# Mutating a nanobody against a YwqK family antitoxin

A glutamate flanked by aromatic side chains lay on a strand within the binding site of the target, a YwqK family antitoxin from Bacillaceae. Every structure and binding outcome below came from prediction, and nothing was measured.

Target: MEKNIFDKDYVVSKGTDFVEELWFSTHGDIVLDKPEEEGGKPFTGLVYELYNNGNLNYYANYVNGFIEGELIEFYKSGKLKAIKTLIHGQSNGQERRWHENGKKVLREIINLV

Starting nanobody: QVQLVETGGGLVQAGGSLRLSCAASGRYFGRYYMAWFRQAPGTEREFVALIDSEGSTKYADSVKGRFVISRDNDKNMAYLQMNSLKSEDTAIYYCGAAQFPDEEGPVREDDIAYWGQGTQVTVSS

The two are predicted to dock like this:
């Protein structure tokens, strides 16, 4: 029962760097493929962000400017940290977490507040 | 790359005030949560204050009513106004940023993606 978690090389080769390559609507809520004043459109695609040491911080799929689906997060060491489900950019469900030593957190606590 | 630089630390007498500043680089820093942590010698970094992208704040119990966190998104700055300082506030203060902190529970050190180098605050009796 293996989860299909992409590694850094795949994510960087196929995805878009949030910090360096994406823009934002005037109020900052919608992620755009280029500056809004240049006709930027809501971005759809795989997106990632790197820690300053170059390791993968997270990746997620954007749909029309918001994260839709799983947000996969990593510790600065590169170890898997969490898998969270987002709907329209907001957490709305189950998450799975791991300690940095790789052991799963045995109880998921879902707070729908 | 996201870089954070703290300024404003120094030596102050108990009861006094300091204001820390955190300058951030990056294309649109207003999407990050900004936080302050502190670390005294021989201890782990502890949470001090957080301000989210919409301006909502959270404080550690030990600083509530004395410290005020704020931000200026036009200048990519976060601030920590520290009033009524005590000797127990002596520490290196670190600015931090993250896009996706946990929504519930305490703010943890490993929720922070980017850290500054820190600025020393020393409160003398």
């Amino acid at each position: 029962m293996e989860k299909n978690i992409f590694d850094k090389d795949y994510v960087v080769s196929k995805g878009t760097d949030f910090v360096e390559e994406l823009w934002f609507s005037t109020h900052g809520d919608i992620v755009l493929d280029k500056p809004e004043e240049e006709g930027g459109k809501p971005f759809t695609g795989l997106v990632y962000e790197l820690y300053n040491n170059g390791n993968l911080n997270y990746y997620a799929n954007y749909v029309n400017g918001f994260i839709e689906g799983e947000l996969i997060e990593f510790y600065k060491s590169g170890k898997l940290k969490a898998i969270k489900t987002l709907i329209h950019g907001q957490s709305n469900g189950q998450e799975r977490r791991w300690h940095e030593n790789g052991k799963k957190v045995l109880r998921e606590i879902i707070n729908l507040v | 790359q996201v870089q954070l630089v703290e300024t404003g630390g120094g030596l102050v007498q108990a009861g006094g005030s300091l204001r820390l500043s955190c300058a951030a680089s990056g294309r649109y820093f207003g999407r990050y949560y900004m936080a302050w942590f502190r670390q005294a010698p021989g201890t782990e970094r502890e949470f001090v204050a957080l301000i989210d992208s919409e301006g909502s704040t959270k404080y550690a119990d030990s600083v509530k009513g004395r410290f005020v966190i704020s931000r200026d998104n036009d200048k990519n700055m976060a601030y920590l106004q520290m009033n009524s300082l005590k000797s127990e506030d002596t520490a290196i203060y670190y600015c931090g940023a993250a896009q996706f902190p946990d929504e519930e529970g305490p703010v943890r050190e490993d929720d922070i993606a980017y850290w500054g180098q820190g600025t020393q605050v020393t409160v003398s009796s």

Numbering ran sequentially along each chain, not by an antibody scheme. Each round mutated the template, the best design so far. Residues are the nanobody's unless labelled as the target's.

## Round 1

Arg27Ser with Asp110Tyr was predicted to weaken binding greatly. In CDR1, Arg27 had hydrogen-bonded to the backbone of target Glu20 and Leu22, probably beyond a serine's reach. The variant could not be placed reliably, leaving the cause uncertain.

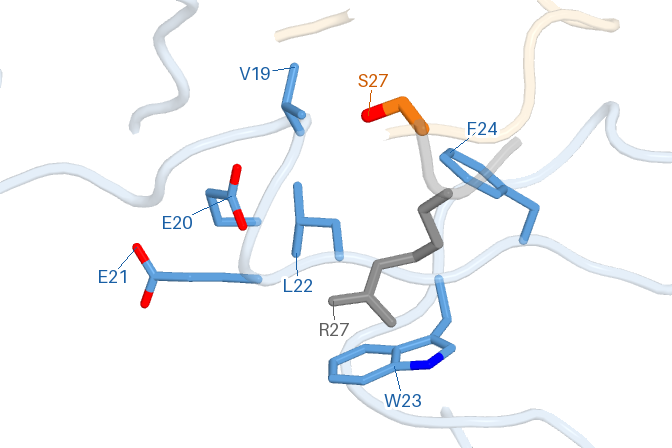
Arg27Ser overlaid on the earlier pose near target Glu20, Leu22 and Trp23, with the old side chain gray, the new orange and target residues blue. Only one of the repeated predictions is pictured each time, with dashes for its possible hydrogen bonds; a bond that most other predictions lack is treated as absent in the text.

## Round 2

Arg31Val, Gln99Met and Asp102Tyr sent computed binding far down. Val31 lost contact with target Phe18 and Gly28. In CDR3, Met99 gave up hydrogen bonds to target Glu49 and Tyr58, and Tyr102 lost the salt bridge to target Arg97. Packing apparently could not replace these polar interactions.

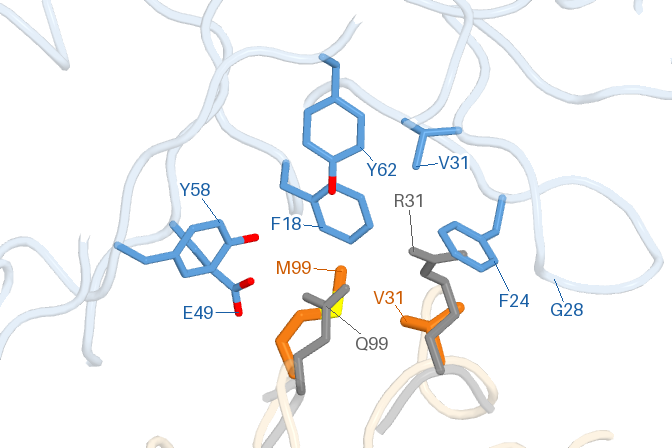
Gln99Met and Arg31Val with target Phe18, Phe24, Glu49 and Tyr58.

## Round 3

Ala98Asn with Glu103Asp was predicted to strengthen binding, and both entered the template. Asn98 hydrogen-bonded to target Asn57, a plausible amide pairing where alanine had no steady partner. Asp103 made no lasting contact, while Arg31 gained a hydrogen bond to target Tyr62.

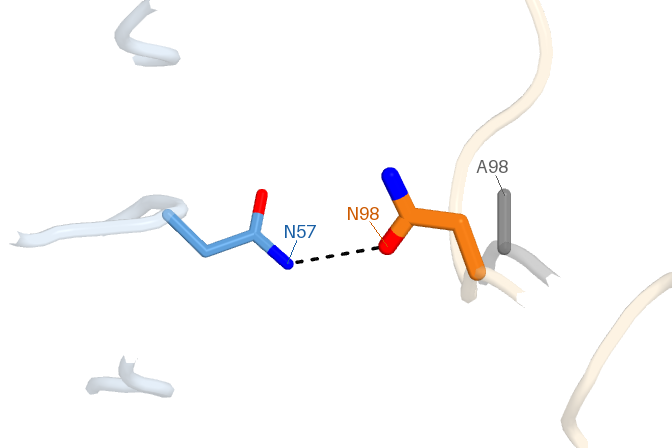
Ala98Asn with target Asn57.

## Round 4

Predicted binding was much weaker with Arg31Phe and Tyr114Leu. Phe31 still lay against target Phe18 and Phe24 but lacked arginine's hydrogen bonds. At the end of CDR3, Leu114 lost tyrosine's bonds to target Glu49 and the Leu50 backbone.

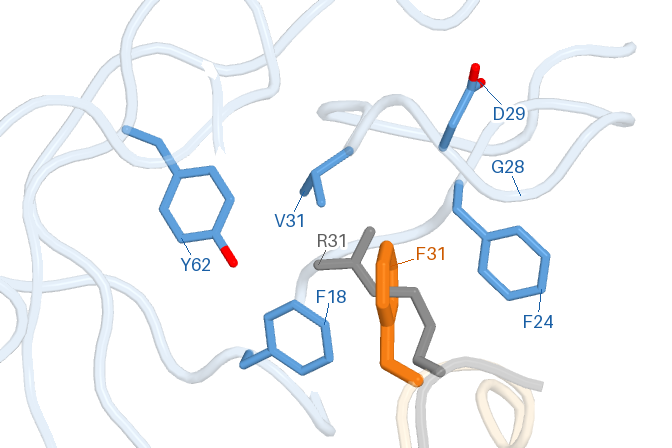
Arg31Phe with target Phe18, Phe24, Val31 and Tyr62.

## Round 5

Tyr28His, Gly30Arg and Ile112Leu raised computed binding and were carried forward. Tyr28 had only packed, whereas His28 also hydrogen-bonded to the backbone of target Phe18 and Leu22. Arg30 reached target Phe24 and the Thr26 backbone, while Leu112 lost a backbone bond to target Lys76. The closer CDR1 fit may explain the gain.

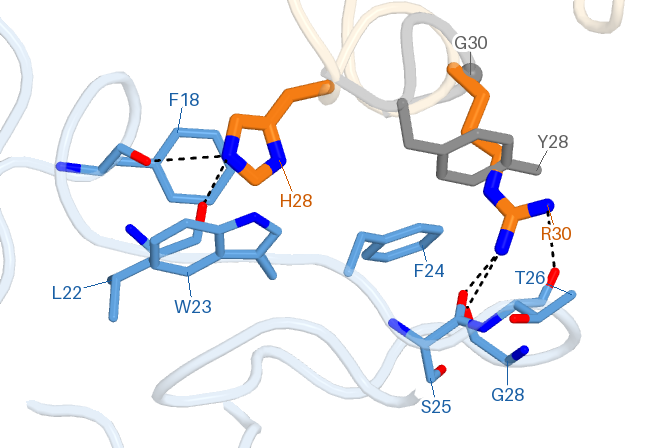
Tyr28His and Gly30Arg with target Phe18, Leu22, Phe24 and Thr26.

## Round 6

Asp102Ser and Asp110Ser were expected to help, and this variant became the template. Asp102 had formed salt bridges with target Lys81, Lys84 and Arg97 but sat near target Glu73, while Asp110 faced target Glu100. Ser102 only grazed the surface, and Ser110 met target Tyr75 and made a backbone bond to target Lys81. Relief of repulsion perhaps outweighed the lost bridges.

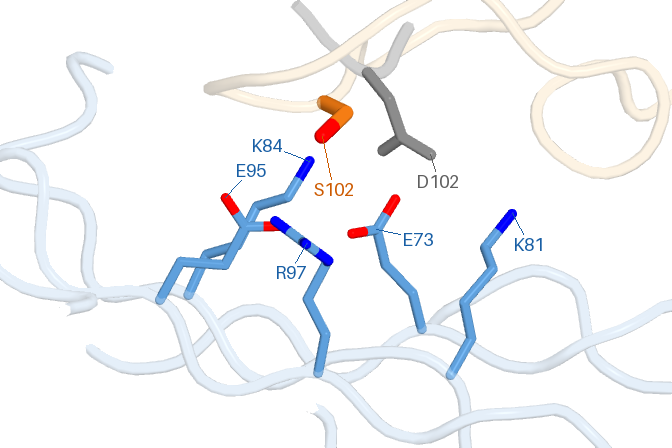
Asp102Ser with target Glu73, Lys81, Lys84 and Arg97.

## Round 7

With Arg31Lys and Glu104Asp, computed binding went down. Lys31 kept the aromatic packing but lost hydrogen bonds to target Tyr62 and the Asp29 backbone. The shorter Asp104 still paired with target Arg97 but approached the like-charged target Glu95.

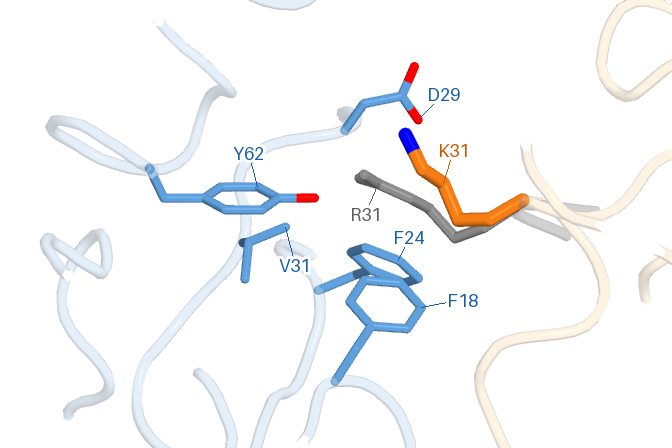
Arg31Lys with target Phe18, Phe24, Asp29 and Tyr62.

## Round 8

Phe100Tyr and Ser102Tyr were expected to hurt considerably. Tyr100 retained phenylalanine's contacts with target Tyr58, Ile67 and Leu71, and Tyr102 merely brushed target Lys81. Although Arg31 left target Phe18, the contacts did not explain so large a drop.

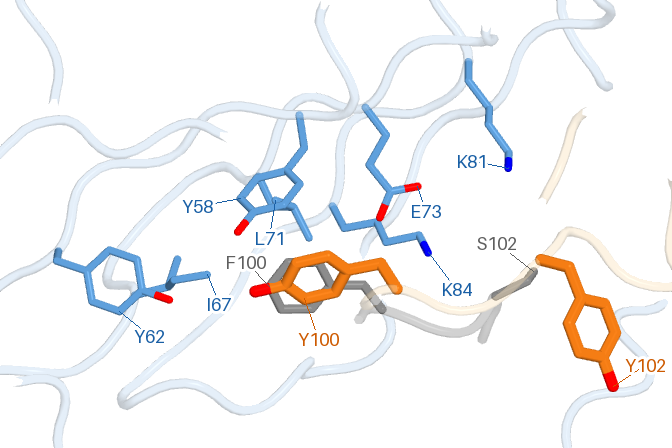
Phe100Tyr and Ser102Tyr with target Tyr58, Ile67, Leu71 and Lys81.

## Round 9

Arg30Leu, Tyr32Leu and Phe100Leu made predicted binding far weaker. They removed groups that had bonded to the target's Ser25 and Thr26 backbone and its Glu49, along with the ring on its hydrophobic patch. No trustworthy pose emerged to separate these effects.

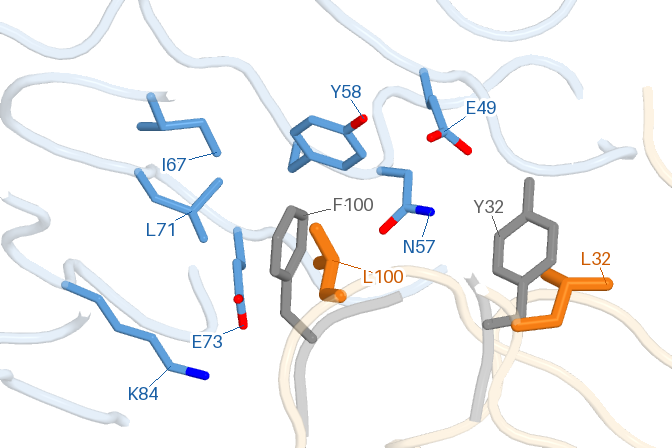
Phe100Leu and Tyr32Leu with target Glu49, Tyr58, Ile67 and Leu71.

## Round 10

Computed binding fell sharply with Asp111Glu and Tyr114Leu. Glu111 gained a backbone bond to target Lys81, but Leu114 again lost target Glu49 and Leu50. Together with round 4, this implicated the missing tyrosine without isolating it.

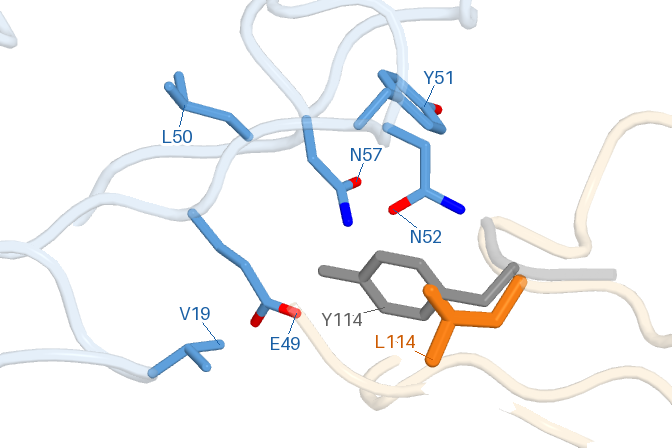
Tyr114Leu with target Glu49, Leu50 and Asn52.

## Round 11

Met34Ile with Glu104Asp left predicted binding about the same, and the template stood. Position 34 had no steady target contact either way. Asp104 lost the bridge to target Arg97, suggesting that it was dispensable and that Arg31Lys mattered more in round 7.

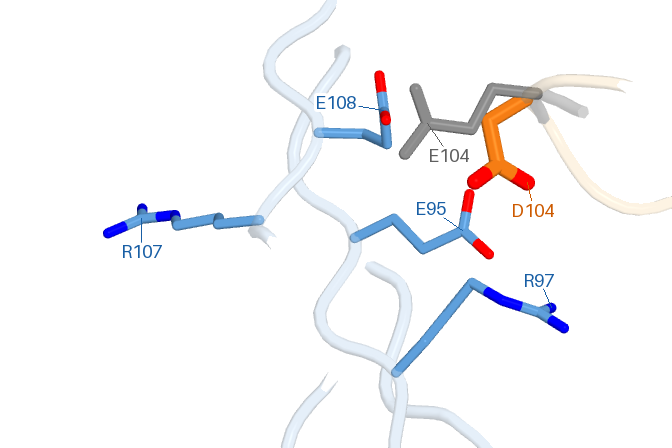
Glu104Asp with target Glu95 and Arg97.

## Round 12

Arg30Glu and Phe100Met were predicted to weaken binding severely. Glu30 lost hold of the target's Phe24 loop, possibly repelled by its acidic surroundings. Met100 exchanged target Ile67 for target Glu73, seemingly a poorer partner for a nonpolar chain.

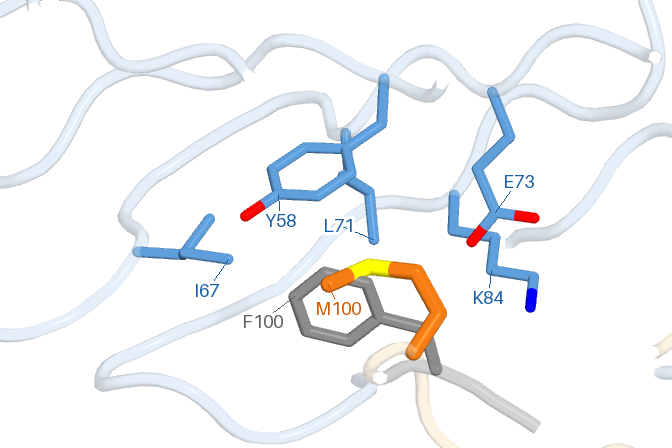
Phe100Met with target Tyr58, Ile67, Leu71 and Glu73.

## Round 13

Pro101Trp with Ser110Arg lowered computed binding. Arg110 formed a salt bridge with target Glu100, but backbone bonds from position 101 to target Lys84 and from 110 to target Lys81 disappeared. The bulkier residues may have disturbed CDR3's shape.

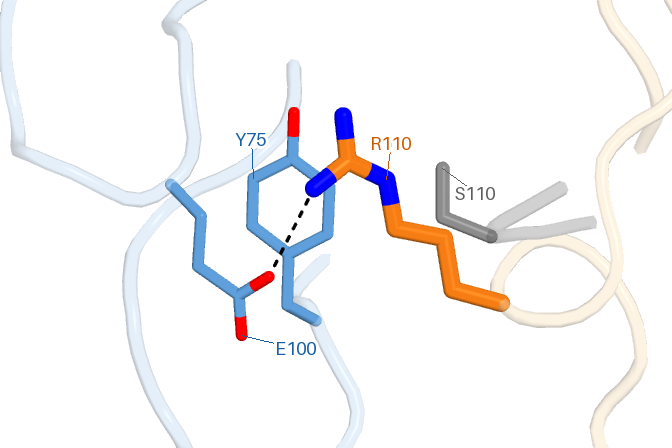
Ser110Arg with target Tyr75 and Glu100.

## Round 14

Predicted binding was much weaker with Arg30Asp, Asp103Ser and Asp111Asn. Asp30 lost arginine's contacts, and neighbouring His28 and Arg31 loosened, echoing round 12. Ser103 bonded to target Glu95 but no longer to target Ser91, while Asn111 stayed peripheral.

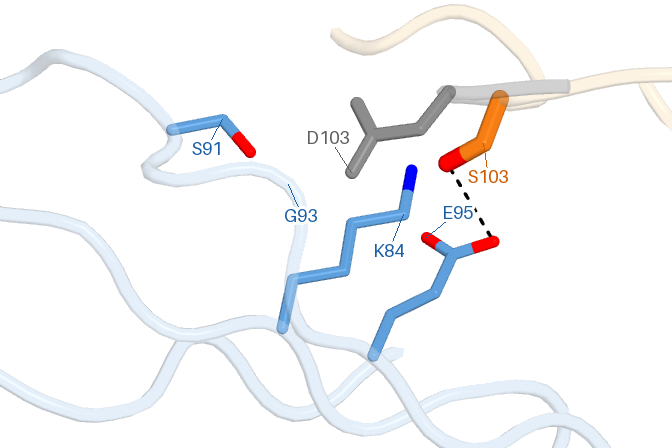
Asp103Ser with target Ser91 and Glu95.

## Round 15

Arg30Phe with Arg31Lys barely moved computed binding and was not retained. Both new side chains rested on target Phe24 and Gly28, and Lys31 bonded to that glycine's backbone. This fit may have offset the arginines' lost hydrogen bonds.

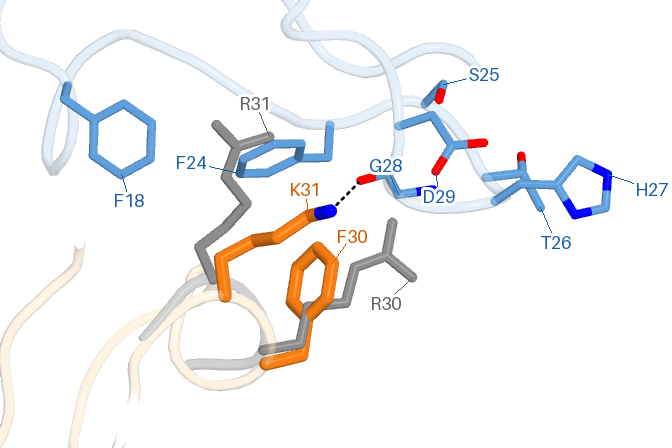
Arg31Lys and Arg30Phe with target Phe24, Thr26 and Gly28.

## Round 16

Arg27Val and Asn98Leu were expected to hurt binding. Neither aliphatic side chain held the target, so arginine's bonds to the backbone of target Glu20 and Leu22 and asparagine's to target Asn57 vanished. New hydrogen bonds from Phe100 and Ser102 apparently did not compensate.

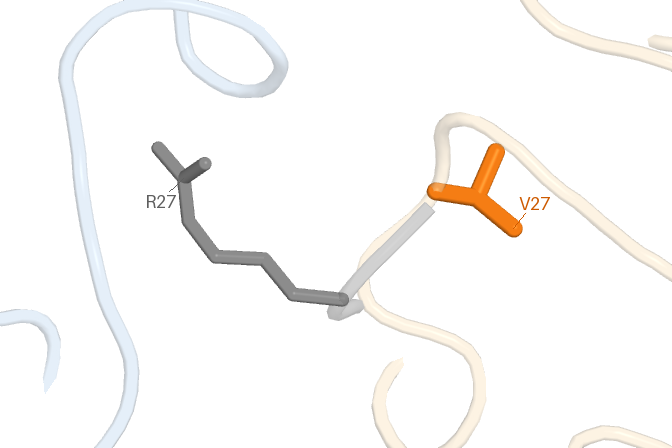
Arg27Val with the old binder overlaid on the new pose and no target residue near enough to draw.

## Round 17

Tyr32Glu and Tyr114Phe drove computed binding steeply down. Both tyrosines had hydrogen-bonded to target Glu49, which glutamate would be expected to repel and phenylalanine has no hydroxyl to engage. Neither replacement kept a steady contact, and the pose shifted, bringing Arg30 to that glutamate.

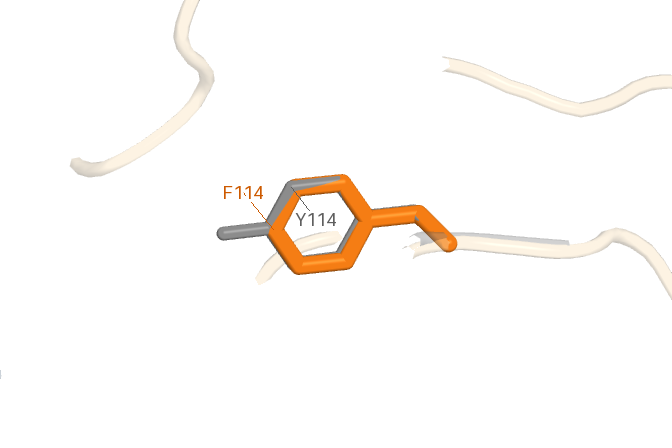
Tyr114Phe with the old binder overlaid on the new pose and no target residue near enough to draw.

## The final design and what the target favors

The round 6 template was the best design, with a confidently modelled interface and far stronger predicted binding than the start. It carried Tyr28His, Gly30Arg, Ala98Asn, Asp102Ser, Glu103Asp, Asp110Ser and Ile112Leu.

Final nanobody: QVQLVETGGGLVQAGGSLRLSCAASGRHFRRYYMAWFRQAPGTEREFVALIDSEGSTKYADSVKGRFVISRDNDKNMAYLQMNSLKSEDTAIYYCGANQFPSDEGPVRESDLAYWGQGTQVTVSS

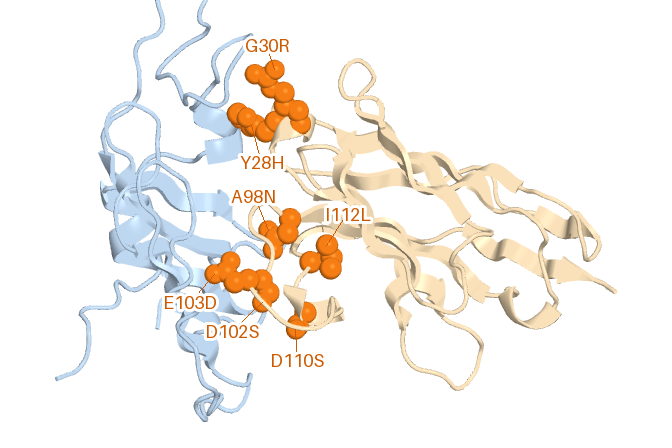
The final complex, with the target pale blue, the nanobody pale orange and side chains that differ from the start as orange spheres.

Because mutations always came in groups, single-position preferences remained inferences. The predictions favored hydrogen-bond donors around target Glu49, supplied by Tyr32, Gln99 and Tyr114, with Asn98 engaging target Asn57. Along the target's stretch from Phe18 to Asp29, they favored side chains that both packed and bonded to backbone: Arg27, His28, Arg30 and Arg31, although Phe30 with Lys31 was tolerated. Phe100 suited the patch of target Tyr58, Ile67 and Leu71, and small, neutral serines suited the mixed charges near 102 and 110.

The predictions disfavored variants with acids at 30 or 32, aliphatic residues at 27 or 98, tyrosine at 102, bulky residues at 101 or 110, or any tested replacement of Phe100 or Tyr114.